# A nanobody against a photolyase/cryptochrome alpha/beta domain

## The starting design and its site

The starting design is a 126-residue nanobody that lies across a helical face of its target and onto the adjoining strands and loops. The target is a eukaryotic photolyase/cryptochrome alpha/beta domain-containing protein, of which the sequence shown may be a single domain.

Target sequence: MVVNSIHWFRKGLRLHDNPALQEALNGADTVRCVYILDPWFAGSANVGVNRWRFLLESLEDLDTSLRKLNSRLFVIRGQPADVFPRLFKEWNITRLTFEYDSEPYGKERDGAIVKMAQEFGVETRVKNSHTLYNLDRIIELNNNSPR

Starting nanobody: QVQLVESGGGLVQAGGSLRLSCAASGNLGSFNIWGWYRQTPGSQRELVATIVRDSGTDAGNTNYVDSVKGRFTISGDNAKNTVYLQMSSLKPEDTAVYYCNLLQYTDTTVKLYDYWGQGTQVTVSS

Predicted complex (target, then binder):
Amino acid sequence: MVVNSIHWFRKGLRLHDNPALQEALNGADTVRCVYILDPWFAGSANVGVNRWRFLLESLEDLDTSLRKLNSRLFVIRGQPADVFPRLFKEWNITRLTFEYDSEPYGKERDGAIVKMAQEFGVETRVKNSHTLYNLDRIIELNNNSPR
Amino acid sequence: QVQLVESGGGLVQAGGSLRLSCAASGNLGSFNIWGWYRQTPGSQRELVATIVRDSGTDAGNTNYVDSVKGRFTISGDNAKNTVYLQMSSLKPEDTAVYYCNLLQYTDTTVKLYDYWGQGTQVTVSS
Repeated sequence: MVVNSIHWFRKGLRLHDNPALQEALNGADTVRCVYILDPWFAGSANVGVNRWRFLLESLEDLDTSLRKLNSRLFVIRGQPADVFPRLFKEWNITRLTFEYDSEPYGKERDGAIVKMAQEFGVETRVKNSHTLYNLDRIIELNNNSPR
Repeated sequence: QVQLVESGGGLVQAGGSLRLSCAASGNLGSFNIWGWYRQTPGSQRELVATIVRDSGTDAGNTNYVDSVKGRFTISGDNAKNTVYLQMSSLKPEDTAVYYCNLLQYTDTTVKLYDYWGQGTQVTVSS
């Protein structure tokens, strides 16, 4: 059975100590790393260009790290509920992974995404941040992935 | 690459209005975060307002520092590669050099570029 994974980055913008990323890699034929950029979702009060600067610089650093492993970060503007159905079909996705988010808004969003993934036949794996991951596996998978 | 040019500053009486403009020359990214900052001598630049713009739309998510909420409005015009700061009910405390900032982001390449204008003076007399 072909396993095509998306790892969905949200708050944990890192490759190390990322159990959910390990689940994306586990037994996978392809892995694509995705960040969904929501122009309308505001965080705390007094947001500004500096908060956006920090986020966008973090995404650039993550992409740079992924490119050293012959991968890349797919930064996609929109809402998860609109983006994932398109990606699931376009990339023939069978697995979605992400790090657990305990905040109430995150739980509601993630619950809706898990339900929708089930409707597309996409397995979800949700993990906390306490497991090492295998960088050699990322390199191997990306050498075999479409560009 | 991109150059930013502010205009619309000047001298105005307290309670008056001004409209600042910031025009970008060059190609914009697919996702752009515009900011207006202001600075008085001896202080760090203070964020005033931001607008987040997706390519192809004039609408965007806006945010303001508390001291200008209800008095200032940031808006954009993609056809002109320009953002505006409409300043109303001006106070002497609003006297500063106002700077335009653009964070140009291209999601397909995951690249960020940071541009600043030269600034435009706003002076509000009491």

Residues are numbered sequentially along each chain, without an antibody numbering scheme. Every judgement of binding here comes from a calculation on a modelled complex, so neither the structures nor the outcomes are measurements.

On the target, the helical residues V49, W52, L56 and L59 form a hydrophobic surface with L37 and V75 from the strands and P39 from a loop. Charged residues border it, among them R53, E57, E60, D63 and R77.

The nanobody covers the W52 region with F31 and I33 of CDR1 and V52 of CDR2. Its CDR3 lays L103, Y105, V110 and L112 along the helical face and toward target V75. Binder D54 and D107 form salt bridges with target R77, while binder D114 pairs with target R53.

Each variant is built on the baseline, the best design so far, and compared with it.

## CDR1 and the surface around target W52

The first variant combines G35F in CDR1 with T109K in CDR3, and its predicted binding is weaker. Binder G35 has no steady contact, whereas the phenylalanine reaches target W52. At position 109, threonine grazes target D63 and R67, but lysine makes no lasting contact.

Elsewhere, binder L103 gains target L56, while binder I33 loses target V49 and binder Y105 loses target L37 and L56. The added ring may disturb the surrounding packing, although the two mutations cannot be separated. Neither is kept.

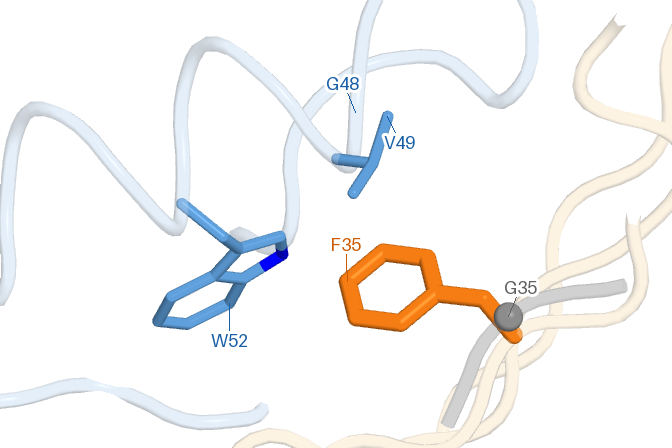
G35F is shown with target G48, V49 and W52, with the old side chain in gray, the new one in orange and target residues in blue, as in all the close-ups. In every panel, a dashed line is a polar contact in that particular model; the text follows the consensus of the predictions, so the two can differ.

F31L, also in CDR1, gives a better predicted binder. The phenylalanine rests against target L37, P39 and W52, and in this model the leucine retains only W52. The contacts therefore do not explain the gain, though a smaller, more flexible hydrophobic side chain may fit more easily beside the tryptophan. The baseline now carries L31.

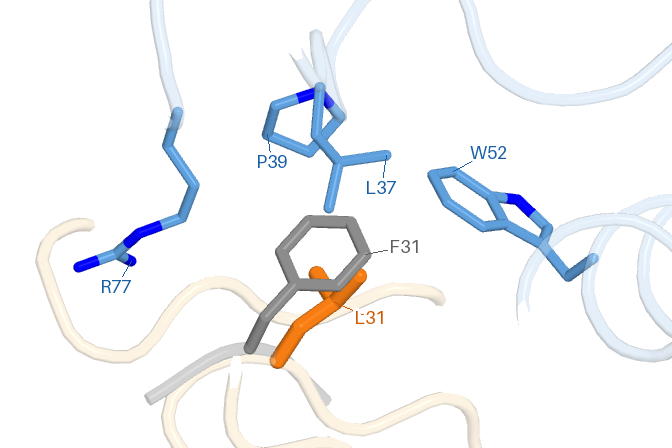
F31L is shown with target L37, P39, W52 and R77.

## The charged border of the site

Introducing N101E and L112Y together in CDR3 is predicted to stabilize the complex. Binder N101 only brushes target R53, whereas the glutamate forms a salt bridge with it. At position 112, leucine lies against target L56 and E57; tyrosine keeps both, extends to R53 and hydrogen-bonds to E57. Binder K111 also comes to rest on target E60, while framework L47 loses target V49.

An acid suits the arginine, and a broad ring can cover the aliphatic stems of charged side chains. Either could account for the improvement, and both mutations enter the baseline.

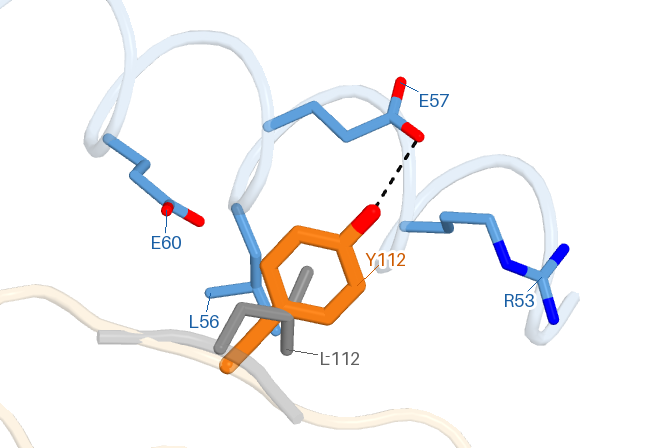
L112Y is shown with target R53, L56, E57 and E60.

With S30R in CDR1, predicted affinity is much lower. Binder S30 makes a backbone hydrogen bond to target R77. The arginine loses that bond and lies against R77, bringing like charges together. Repulsion is a likely cause, especially as R77 is also the partner of binder D54 and D107. The serine is retained.

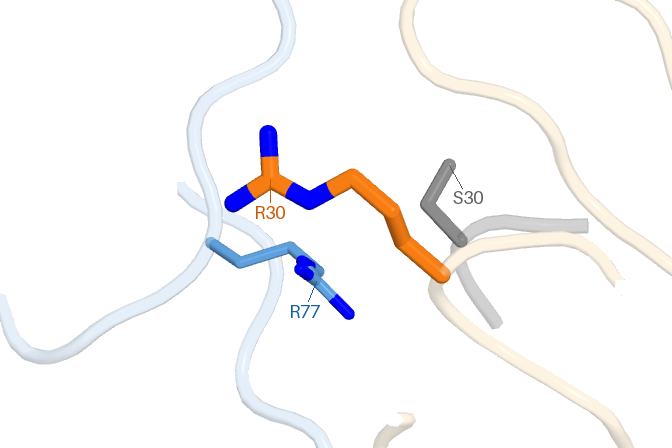
S30R is shown with target R77.

## CDR3 at the centre of the helical face

The CDR3 pair E101R and L103F is predicted to be strongly deleterious. In the baseline, binder E101 pairs with target R53, and binder L103 nestles among target V49, W52, R53 and L56. The variant cannot be placed on the target with confidence, so its contacts are unknown. Charge reversal beside R53 and crowding by the larger ring are both plausible causes. The pair is discarded.

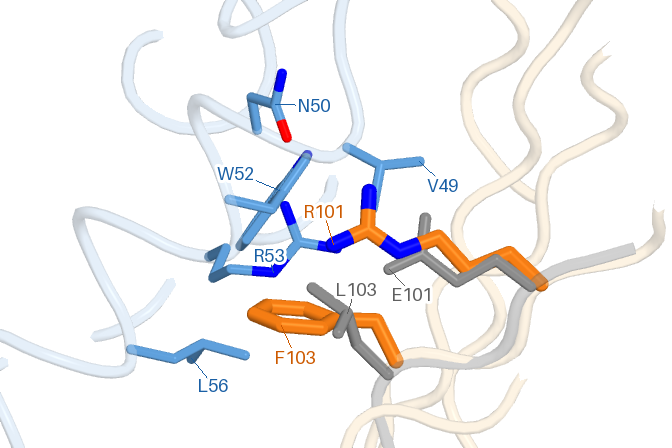
L103F and E101R are shown with target V49, N50, W52, R53 and L56, with the variant laid onto the earlier design's pose.

L103D alone makes predicted binding far weaker. The leucine's packing against target V49, W52, R53 and L56 gives way to a model with no reliable pose. Aspartate might seem a good partner for R53, but the surroundings are largely nonpolar. Losing the hydrophobic side chain and having to bury a charge probably outweigh any attraction. The baseline keeps L103.

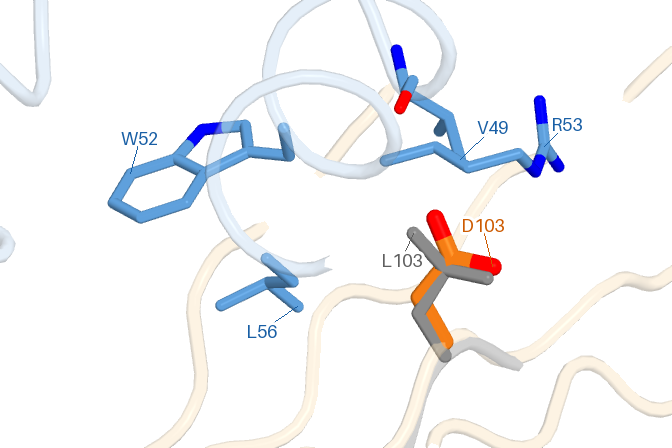
L103D is shown with target V49, W52, R53 and L56, with the variant laid onto the earlier design's pose.

A variant carrying L103W and T108S, both in CDR3, is a much poorer predicted binder. Beforehand, binder L103 occupies its hydrophobic niche and binder T108 lightly touches target R72; afterward, no dependable pose emerges. Tryptophan may be too large for the niche, but a contribution from the serine cannot be excluded, and neither mutation is adopted. Taken together, the three substitutions at 103 suggest a need for both nonpolar character and moderate size.

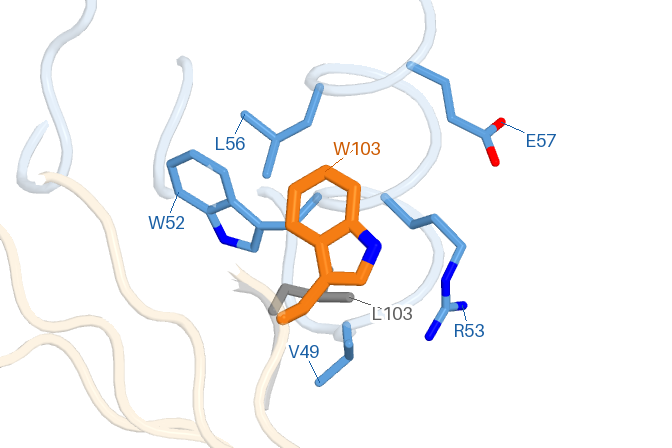
L103W is shown with target V49, W52, R53, L56 and E57, with the variant laid onto the earlier design's pose.

## CDR2 and the contacts near target E60

S55N in CDR2 is predicted to be neutral. Serine and asparagine both just skim target R77, and the slipping of binder L31 from target P39, which it touches in the current baseline model, has no evident cost. Exchanging small polar residues at the periphery appears to matter little. The baseline is unchanged.

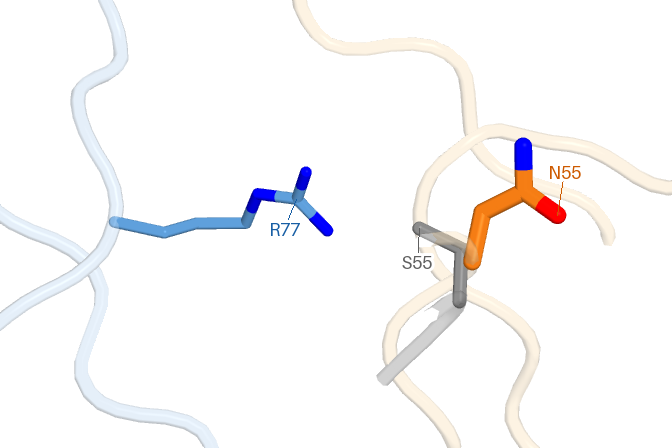
S55N is shown with target R77.

Combining A59F in CDR2 with K111Y in CDR3 is predicted to destabilize the complex severely. In the baseline, binder A59 touches target W40, and binder K111 both lies along target E60 and forms a salt bridge with it. The variant's placement is too uncertain for new contacts to be assigned. Tyrosine cannot supply the lysine's charge, and phenylalanine may crowd W40, but their shares of the loss are unresolved. Both are set aside.

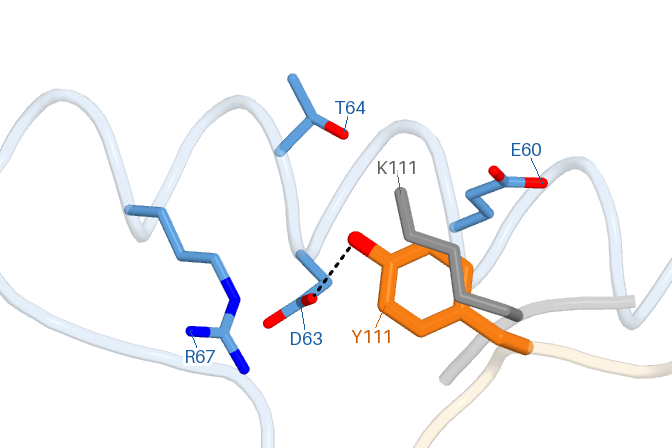
K111Y is shown with target E60, D63, T64 and R67.

Y112F in CDR3 leaves predicted affinity about the same. Phenylalanine preserves the packing against target R53, L56 and E57 but cannot make the hydrogen bond to E57. Binder A59 also loses touch with target W40. The result suggests that the hydroxyl is dispensable and that whatever this position contributes comes mainly from packing. Y112 stays in the baseline.

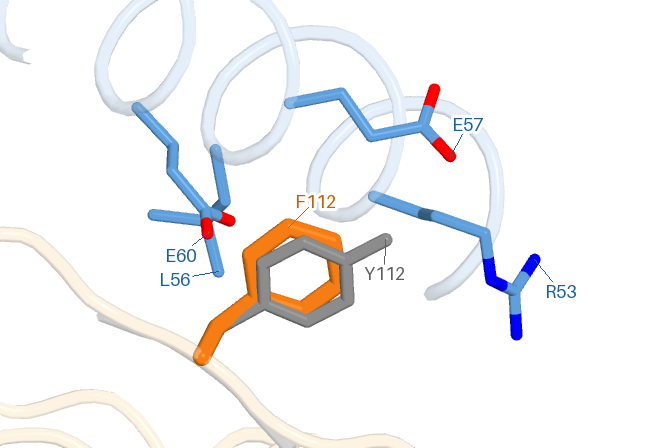
Y112F is shown with target R53, L56, E57 and E60.

For A59L in CDR2, predicted binding is essentially unchanged. The binder's leucine rests on target W40 just as the alanine does. There is apparently room for a larger aliphatic group at this loop, but no reward for supplying one, so the alanine remains.

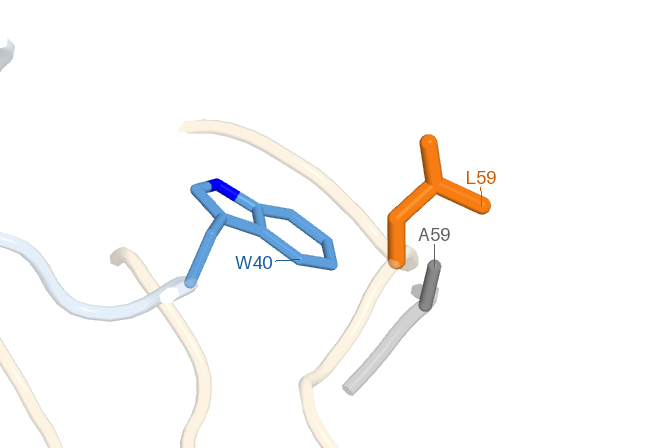
A59L is shown with target W40.

## The CDR3 tip and the target strands

Y105F in CDR3 is predicted to be beneficial. The tyrosine contacts target L56 and V75, and the phenylalanine adds L37. Binder D54 also gains target P39, while binder Y112 shifts its packing from target R53 to E60.

The partners of position 105 are all aliphatic and offer no side-chain hydrogen bond to a hydroxyl, so removing it probably lets the ring settle more favorably. The same chemical change is predicted to be neutral at 112, where the surroundings are more polar. F105 joins the baseline.

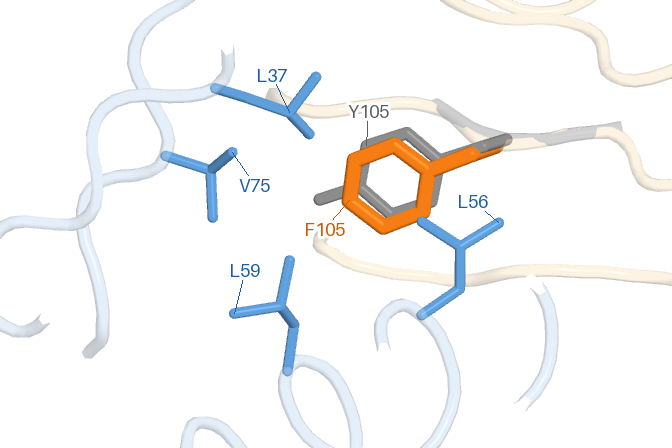
Y105F is shown with target L37, L56, L59 and V75.

T109R in CDR3 has little effect on predicted binding. Like the threonine, the arginine makes only glancing contact with target D63. No salt bridge forms, which illustrates that an opposite charge nearby does not guarantee a useful pairing. The mutation is not carried forward.

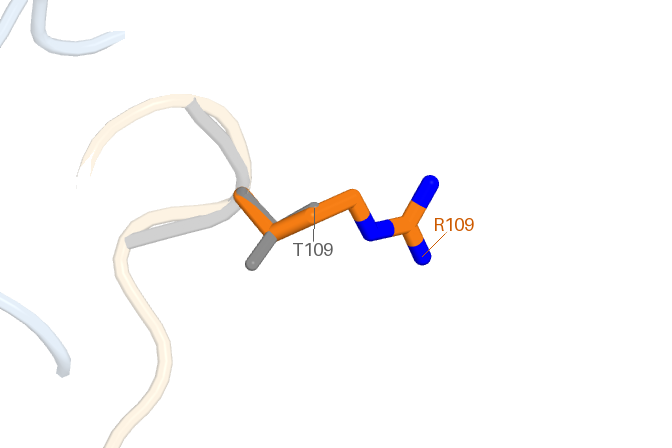
T109R is shown, with no target residue close enough to be drawn.

With T106D in CDR3, predicted affinity is higher. Neither threonine nor aspartate has a steady contact with the target, and the only other change is that binder D54 loses target P39. Direct contacts do not account for the result; an influence on loop shape or longer-range electrostatics is possible but unproven. D106 becomes part of the baseline.

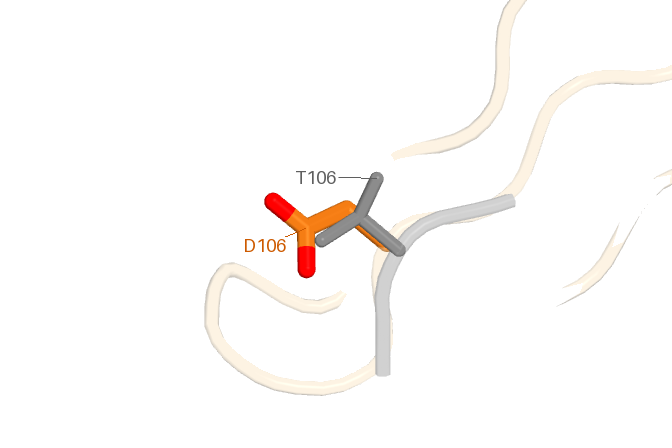
T106D is shown, with no target residue close enough to be drawn.

## CDR1 beside target V49

I33T in CDR1 yields a poorer predicted binder. Isoleucine packs against target V49 and W52, whereas threonine keeps W52 and hydrogen-bonds to it but no longer reaches V49.

The surrounding interface also rearranges. Binder V52 and N61 gain target G43, and binder F105 gains target L59. Meanwhile, binder L31, V52 and A59 lose target P39, W52 and W40, respectively. The new hydrogen bond seems not to compensate for the hydrophobic packing given up, and I33 is retained.

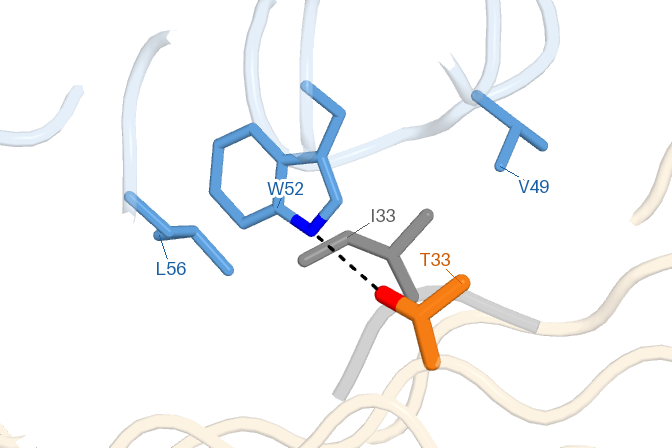
I33T is shown with target V49, W52 and L56.

## What the target asks of a binder

The best design overall carries F31L, N101E, Y105F, T106D and L112Y. It is a far better predicted binder than the starting nanobody, and its interface is modelled with confidence. In this model, binder L31 touches target L37 and P39 as well as W52, so their absence from the F31L model need not be intrinsic to leucine.

Final nanobody: QVQLVESGGGLVQAGGSLRLSCAASGNLGSLNIWGWYRQTPGSQRELVATIVRDSGTDAGNTNYVDSVKGRFTISGDNAKNTVYLQMSSLKPEDTAVYYCELLQFDDTTVKYYDYWGQGTQVTVSS

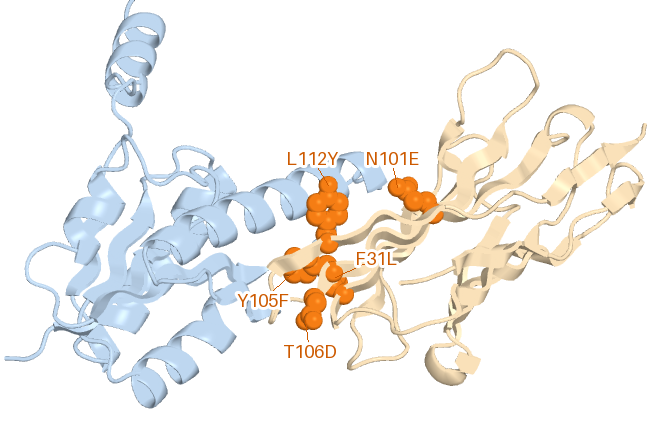
The whole final complex is shown with the target in pale blue, the binder in pale orange and the side chains that differ from the start as orange spheres.

The predictions favor a closely fitted hydrophobic centre. Around target V49 and W52, this means aliphatic side chains at binder positions 31, 33 and 103. Against target L37, L56 and V75, they favor phenylalanine over tyrosine at 105, with binder V110 covering nearby target L59. Either ring serves at 112.

At the border, the favored design complements the target's charges. Binder E101 and D114 pair with target R53, binder D54 and D107 with target R77, and binder K111 with target E60, although no variant tests any of these salt bridges in isolation. Aspartate is also favored at binder position 106, for reasons the contacts leave open. Binder positions 55, 59 and 109 tolerate the single mutations tried without predicted gain.

The predictions argue against arginine at binder position 30 beside target R77, aspartate at 103 and threonine at 33. With less certainty, because these come from paired mutations, they also disfavor aromatic bulk at 35 or 103, a positive charge at 101, and replacing K111 with tyrosine.